Editing a nanobody against a Shewanella acetyltransferase-like protein

The starting design is a nanobody that sits across helices and loops of an acetyltransferase-like protein from Shewanella, using all three CDRs and part of its framework. All structures and binding outcomes here come from computation, not measurement.

Target: MLTESSCDLSPHPVLTLRVIQQNEKQTMTQETILHQADQQRFVLSIAGHDAVLEYQRQGDKVDFVRTFVPDPLRGQGVAGRLVRHGLEWAKSQQLAISASCWYVQKFL

Starting nanobody: QVQLQESGGGLVQAGGSLRLSCAASGSISSVAELTWYRQAPGKQREWVATMYDERHMDYASSVEGRFTLSRDNAKNTVYLQMNSLKPEDTAVYYCNLEDLGLDYWGQGTQVTVSS

Predicted starting complex, target first:
Amino acid sequence: MLTESSCDLSPHPVLTLRVIQQNEKQTMTQETILHQADQQRFVLSIAGHDAVLEYQRQGDKVDFVRTFVPDPLRGQGVAGRLVRHGLEWAKSQQLAISASCWYVQKFL
Amino acid sequence: QVQLQESGGGLVQAGGSLRLSCAASGSISSVAELTWYRQAPGKQREWVATMYDERHMDYASSVEGRFTLSRDNAKNTVYLQMNSLKPEDTAVYYCNLEDLGLDYWGQGTQVTVSS
């Protein structure tokens, strides 16, 4: 069984909304995907809500382990944007790509 | 170019059921996602449900348990089965197909639920 930390497109989001420091987002909308390499993730913030794509990199290999879209951002194509962006980055870095997350697996 | 055709809308009494269809033509990739939206008069468009693939769907809380997505791959059609309809479900329903960063929209189909 591969997907312990599940690809959280469906679950309610109580568990992983923070660490992004988006407290003031209510006053500004951010449509750019940010790569937080020190936290091994990509973040897209819209209207104070953060969607994330997480990965684990070891050397020349990267595994995309989790895609999370909070309820207010569902239905806006956010997960697909994140995954395409992350995969483009990984290809530009010539990394060997794998995906533990079922959603990312669709794109491989 | 992808073209979408919605059908199945109509007038139904509260508690009734309807099945909407969104038939797609043209080249569609294996990563395409189909979403139903609805818009009632004077309101903003509301997300209803998304089919990510045959096994993964997501629903707005207002319709979960009442609406069900399914698909017929041979007909390249996604269905929205709407049960236990309420007057609040009255709206024009639109299907959207997002494929490789491009959005395609149907013309919409009217659903009216009378009390």
């Amino acid at each position: 069984m591969l997907t312990e930390s599940s690809c959280d497109l469906s679950p309610h989001p109580v568990l992983t909304l923070r660490v992004i420091q988006q407290n003031e987002k209510q006053t500004m909308t951010q449509e750019t995907i940010l790569h937080q390499a020190d936290q091994q993730r990509f973040v897209l913030s819209i209207a104070g809500h953060d969607a994330v794509l997480e990965y684990q990199r070891q050397g020349d290999k990267v595994d995309f382990v989790r895609t999370f879209v909070p309820d207010p951002l569902r239905g806006q194509g956010v997960a697909g944007r994140l995954v395409r962006h992350g995969l483009e980055w990984a290809k530009s870095q010539q990394l060997a790509i794998s995906a533990s997350c079922w959603y990312v697996q669709k794109f491989l | 170019q992808v073209q979408l055709q919605e059908s199945g809308g109509g007038l139904v009494q509260a508690g009734g059921s309807l099945r909407l269809s969104c038939a797609a033509s043209g080249s569609i990739s294996s990563v395409a996602e189909l979403t139903w939206y609805r818009q009632a008069p004077g309101k903003q468009r509301e997300w209803v449900a998304t089919m990510y693939d045959e096994r993964h769907m997501d629903y707005a809380s207002s319709v979960e348990g009442r609406f069900t997505l399914s698909r017929d791959n041979a007909k390249n059609t996604v269905y929205l089965q709407m049960n236990s309809l309420k007057p609040e479900d009255t709206a024009v329903y639109y299907c959207n197909l997002e494929d490789l960063g491009l959005d395609y929209w149907g013309q919409g189909t009217q659903v009216t639920v009378s009390s």

Numbering is sequential along each chain, not an antibody scheme, and residues belong to the nanobody unless labelled as the target's. On the helical side, V31 rests against target K106 and F107, while E33 hydrogen-bonds to target Y103 and forms a salt bridge with target K106. Y52 nestles among target L9, W102 and Y103, and H56 leans on target W102. Framework residues Y37 and W47 meet the target loop at G75 and R74, respectively. D58 pairs with target R74, and E98 with target R84.

Each mutant is made from and compared with the template, meaning the best design so far.

1. D103R is predicted to be tolerated, with no real gain, so the template stays. This CDR3 aspartate has no steady contact, and in a shifted pose the arginine only grazes target G75, Q76 and G77.

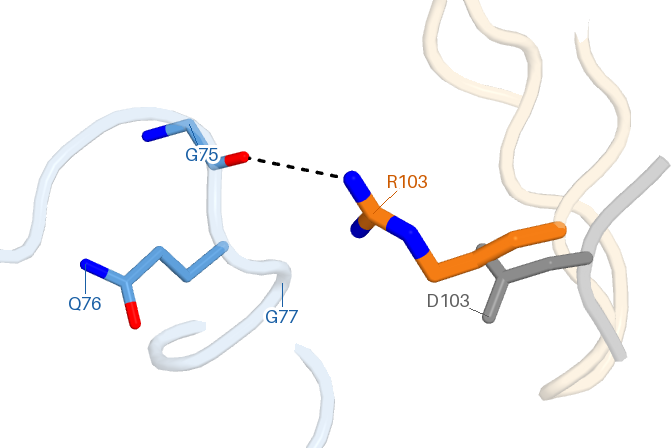
D103R near target G75, Q76 and G77, with the old side chain gray, the new one orange and target residues blue. These views use one predicted model apiece and draw its polar contacts as dashes; the description keeps to bonds found in a majority of the models.

2. E33M/Y52M is a poorer predicted binder and is dropped. Both original residues lie against target Y103, and methionine reproduces neither the glutamate's hydrogen bonding nor the tyrosine's flat ring. Either loss could matter, but the mutant cannot be placed reliably.

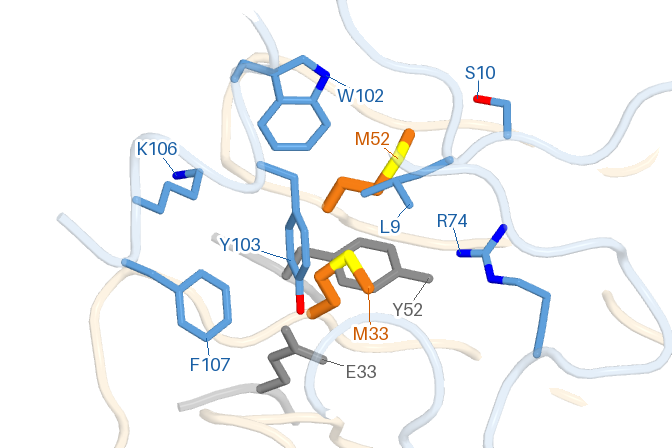
E33M and Y52M with target L9, W102, Y103 and K106.

3. The calculation disfavors Y52N/D58E/E98A, so the starting design remains the template. Asparagine offers less packing surface than tyrosine, glutamate lengthens the partner of target R74, and alanine cannot pair with target R84. No dependable pose emerges to separate these effects.

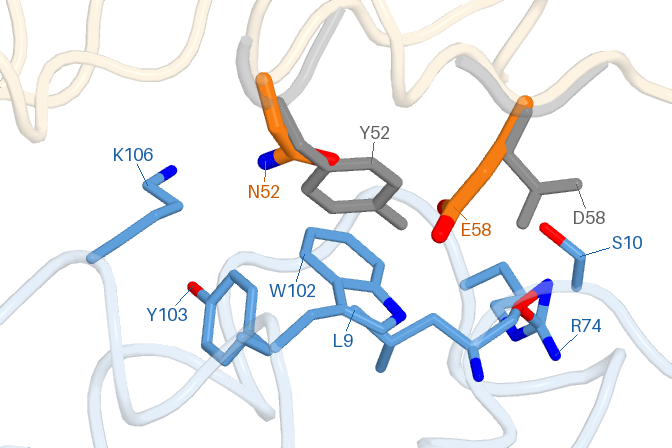
Y52N and D58E laid onto the template's pose, near target R74, W102 and Y103.

4. D58S/Y59L/D103R is predicted to strengthen binding and becomes the template. Position 58 trades its salt bridge for hydrogen bonds to target R74 and the backbone of target L9, while L59 brushes target P11. R103 now bonds to the backbone of target G75 and lies against target Q76. As the pose shifts, T35, Y37 and W47 gain contacts with target G75, R74 and D71, respectively, and E33 loses its salt bridge. Since D103R alone changes little, the gain probably needs at least one of the CDR2 edits.

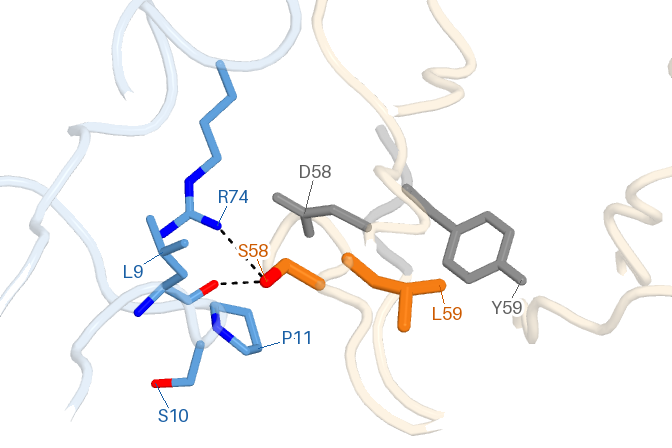
D58S and Y59L beside target L9, S10, P11 and R74.

5. With S30H the modelled interaction gets stronger, and the edit is carried forward. Serine hardly reaches target K106, whereas histidine hydrogen-bonds to its backbone in an adjusted pose. The longer polar side chain plausibly closes a gap at this edge of CDR1.

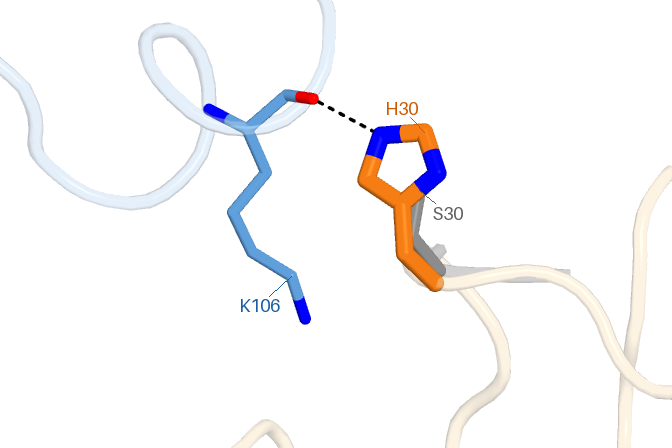
S30H by target K106, with the old binder laid onto the new pose.

6. V31F/E33H/Y52F is predicted to be highly damaging and is discarded. It adds bulk against target K106 and F107, replaces the acid bonded to target Y103, and removes the Y52 hydroxyl, the likely partner of target R74 in this template. Without a trustworthy pose, all three remain suspects.

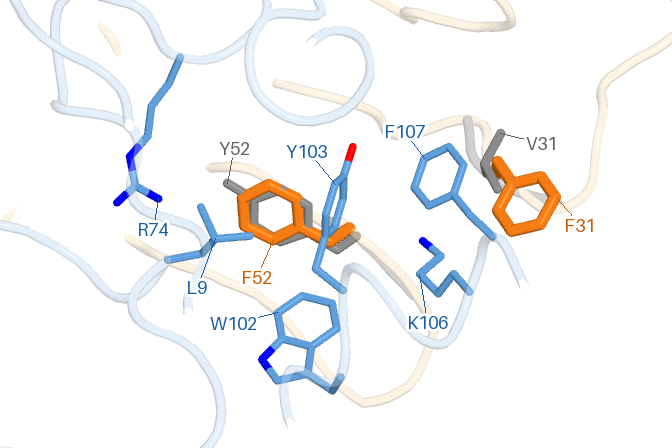
V31F and Y52F laid onto the template's pose, near target R74, Y103, K106 and F107.

7. D53N/R103K is a far poorer predicted binder and is not kept. D53 only skims target W102 and K106, while R103 holds target G75 and Q76. The edits look conservative, but losing a negative charge or a guanidinium group may explain why no convincing pose is found.

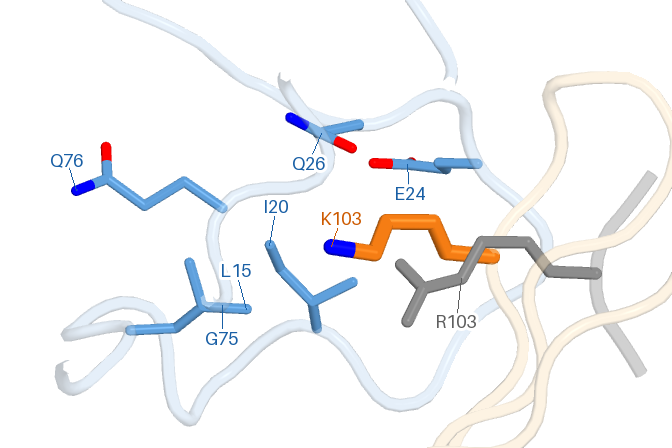
R103K with target residues including E24, Q26, G75 and Q76.

8. Y52S/L59D is strongly disfavored by the calculation, leaving the template unchanged. Serine strips away the ring lying against target L9, W102 and Y103, and aspartate brings charge near target P11. Lost packing is a reasonable guess, though the mutant's placement is uncertain.

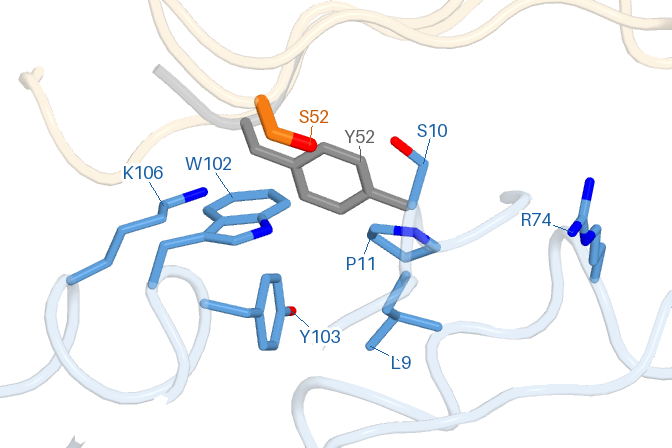
Y52S among target L9, W102, Y103 and K106.

9. R55Q/L102K is favored by the calculation and becomes the template. Neither position has a steady target contact before or after, so their contacts do not explain the gain. The pose does shift, and in the new template D53 forms a salt bridge with target K106, suggesting an indirect effect.

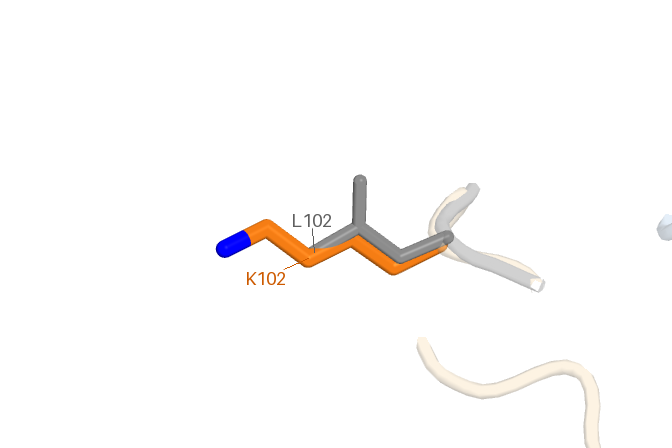
L102K, with no target residue close enough to draw.

10. L59V/R103S is predicted to weaken binding and is set aside. Valine keeps the glancing contact with target P11, but serine loses the arginine's hold on target G75 and Q76. The shorter reach at 103 is the likelier cause, although it is not tested alone.

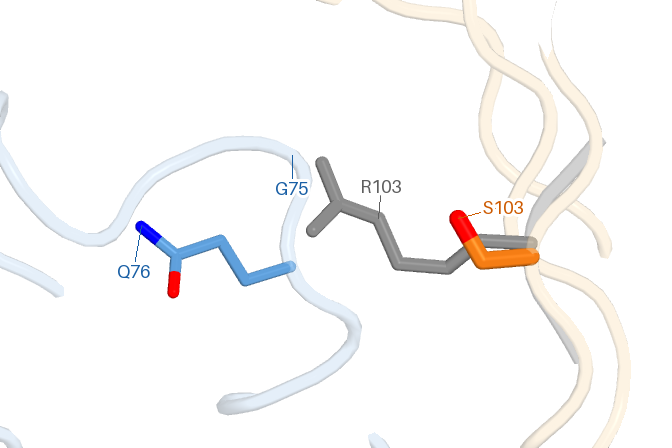
R103S beside target G75 and Q76.

11. The modelled interaction gets much weaker with E33V/D53Q/H56F, so the template stands. Valine cannot supply the hydrogen bond to target Y103, glutamine lacks the charge for target K106, and phenylalanine changes the ring against target W102. The polar losses may be responsible, but there is no reliable pose to check.

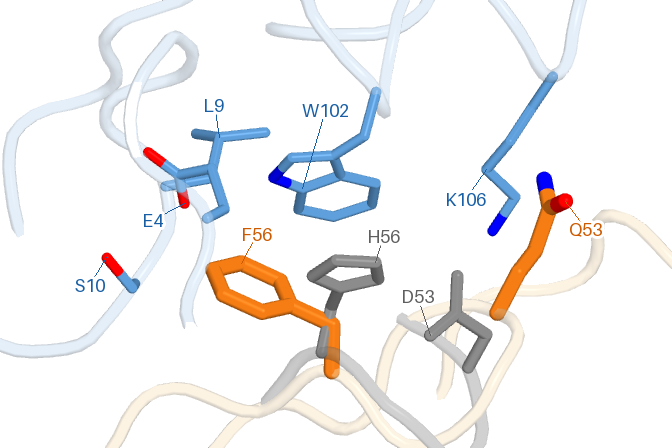
D53Q and H56F laid onto the template's pose, near target W102 and K106.

12. E98L is a much poorer predicted binder and is rejected. Leucine sits against target G77 just as glutamate does, and R103 even gains a bond to the backbone of target Q76, but the salt bridge from D53 to target K106 disappears. Packing alone is apparently insufficient at 98, where charge or polarity may help set the interface.

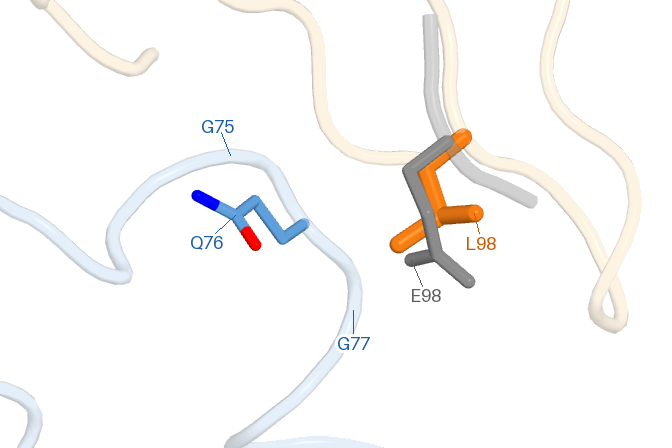
E98L next to target G75, Q76 and G77.

13. The calculation heavily disfavors M57A/G101Y/R103G, which is dropped. Position 57 has no steady contact either way. Y101 turns a faint contact with target R84 into packing and a hydrogen bond, but G103 releases target G75 and Q76, and the shifted pose costs contacts at W47, D53 and E98. Those losses seem to outweigh the local gain.

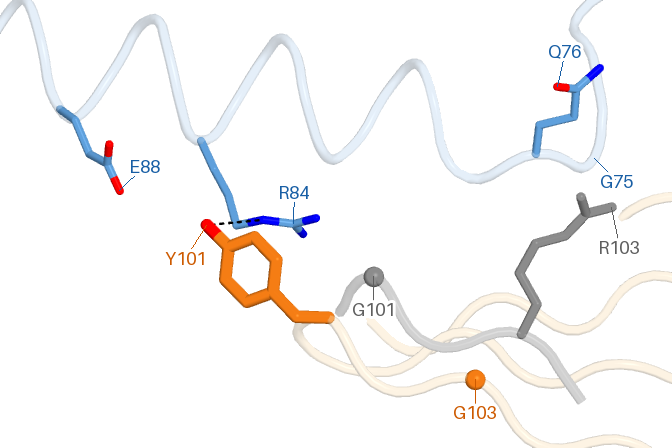
G101Y and R103G with target G75, Q76, R84 and E88.

14. S58V leaves predicted binding about the same, and the template keeps serine. Hydrogen bonds to target L9 and R74 give way to packing against target E4 and R74. A small side chain can apparently serve here through either kind of contact.

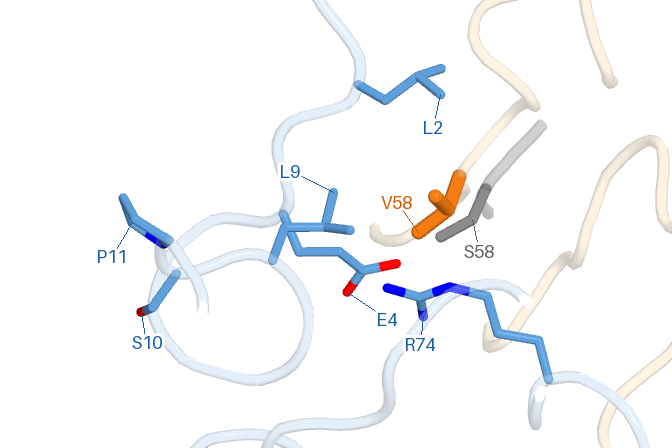
S58V near target E4, L9 and R74.

15. Y52W/S58Y is predicted to weaken binding greatly and is not adopted. Both original residues touch target L9, so enlarging them together may crowd that region. The mutant has no dependable pose, so this remains an inference.

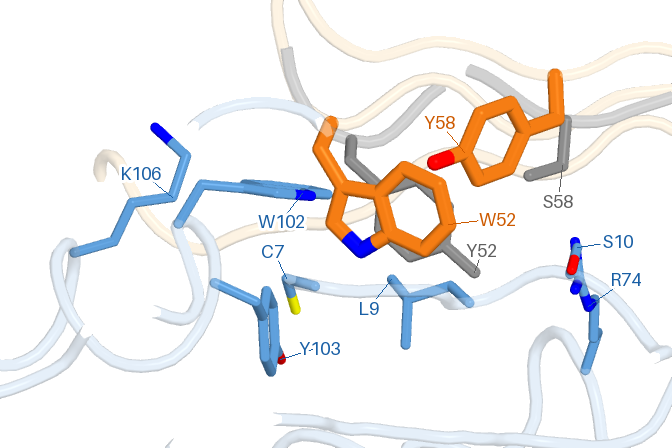
Y52W and S58Y with target L9, R74, W102 and Y103.

16. For Y52D/D53N/S58R, the modelled interaction gets far weaker and the template is retained. The edits remove the aromatic ring at 52, neutralize the partner of target K106, and put a long cation beside target R74. Each could contribute to the lack of a credible pose.

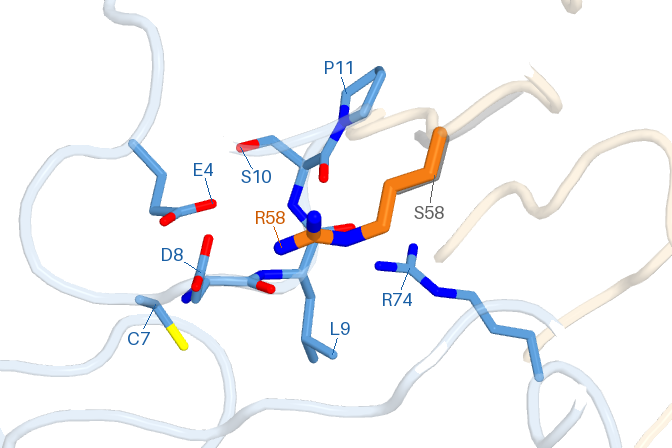
S58R laid onto the template's pose, near target L9, P11 and R74.

17. E33Q/T35K/D53A is predicted to be very damaging and is discarded. The acids facing target Y103 and K106 are gone, and lysine replaces a compact threonine against target G75. Extra positive charge may suit this basic patch poorly, though the binding geometry is unresolved.

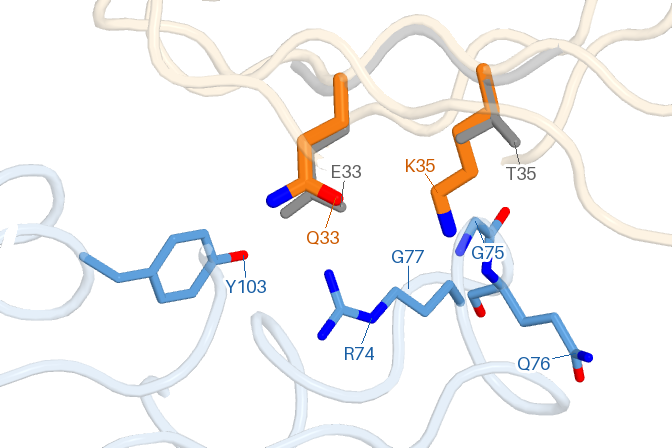
E33Q and T35K laid onto the template's pose, near target R74, G75 and Y103.

18. D53W/S58W/E98L is sharply disfavored by the calculation and is left behind. Tryptophans replace the acid paired with target K106 and the serine bonded to target L9 and R74, and no reliable pose results. E98L is already very costly alone, so their share is unknown.

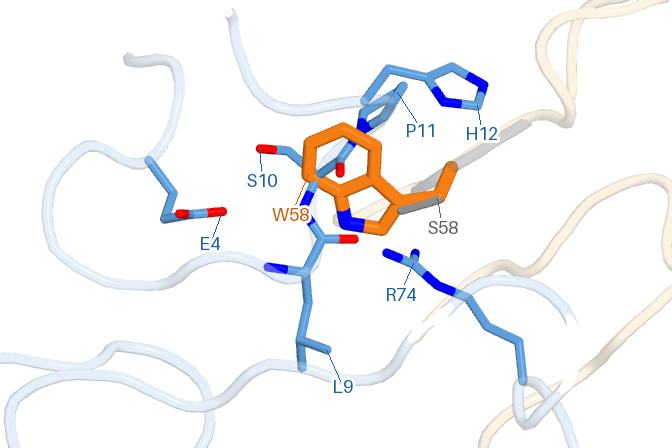
S58W laid onto the template's pose, near target L9, P11 and R74.

19. V31S makes a far poorer predicted binder, so valine stays. Valine fits against target K106 and F107, whereas serine merely grazes the lysine. The pose shifts, and although E33 regains its salt bridge, H30, T35 and Y37 lose contacts. This small hydrophobic contact may position much of the interface.

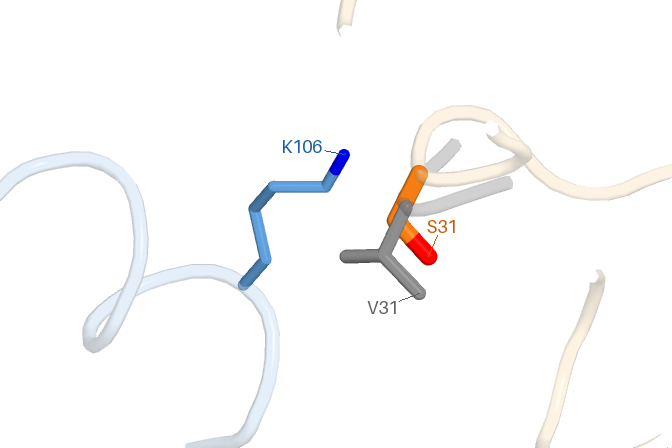
V31S by target K106, with the old binder laid onto the new pose.

The best design overall is mutant 9, carrying S30H/R55Q/D58S/Y59L/L102K/D103R. It is a far better predicted binder than the start, with moderate confidence in its modelled interface.

Final nanobody: QVQLQESGGGLVQAGGSLRLSCAASGSISHVAELTWYRQAPGKQREWVATMYDEQHMSLASSVEGRFTLSRDNAKNTVYLQMNSLKPEDTAVYYCNLEDLGKRYWGQGTQVTVSS

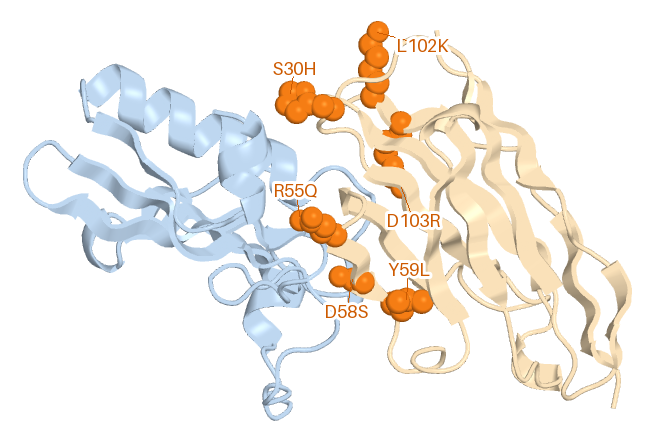
The final complex, with the target pale blue, the binder pale orange and side chains that differ from the start as orange spheres.

Against the target's W102, Y103, K106 and F107 patch, the predictions favor a compact hydrophobe at binder position 31, a hydrogen-bonding histidine at 30, tyrosine at 52, histidine at 56, and acids at 33 and 53. Of these, only 30 and 31 are tested singly. Along the target's R74 to G77 loop, they favor keeping the binder's T35, Y37, W47 and E98, with arginine at 103 and a small residue, serine or valine, at 58. They argue against serine at 31 and leucine at 98, and against combinations that replace Y52, remove the acids, shorten R103 or put a bulky side chain at 58.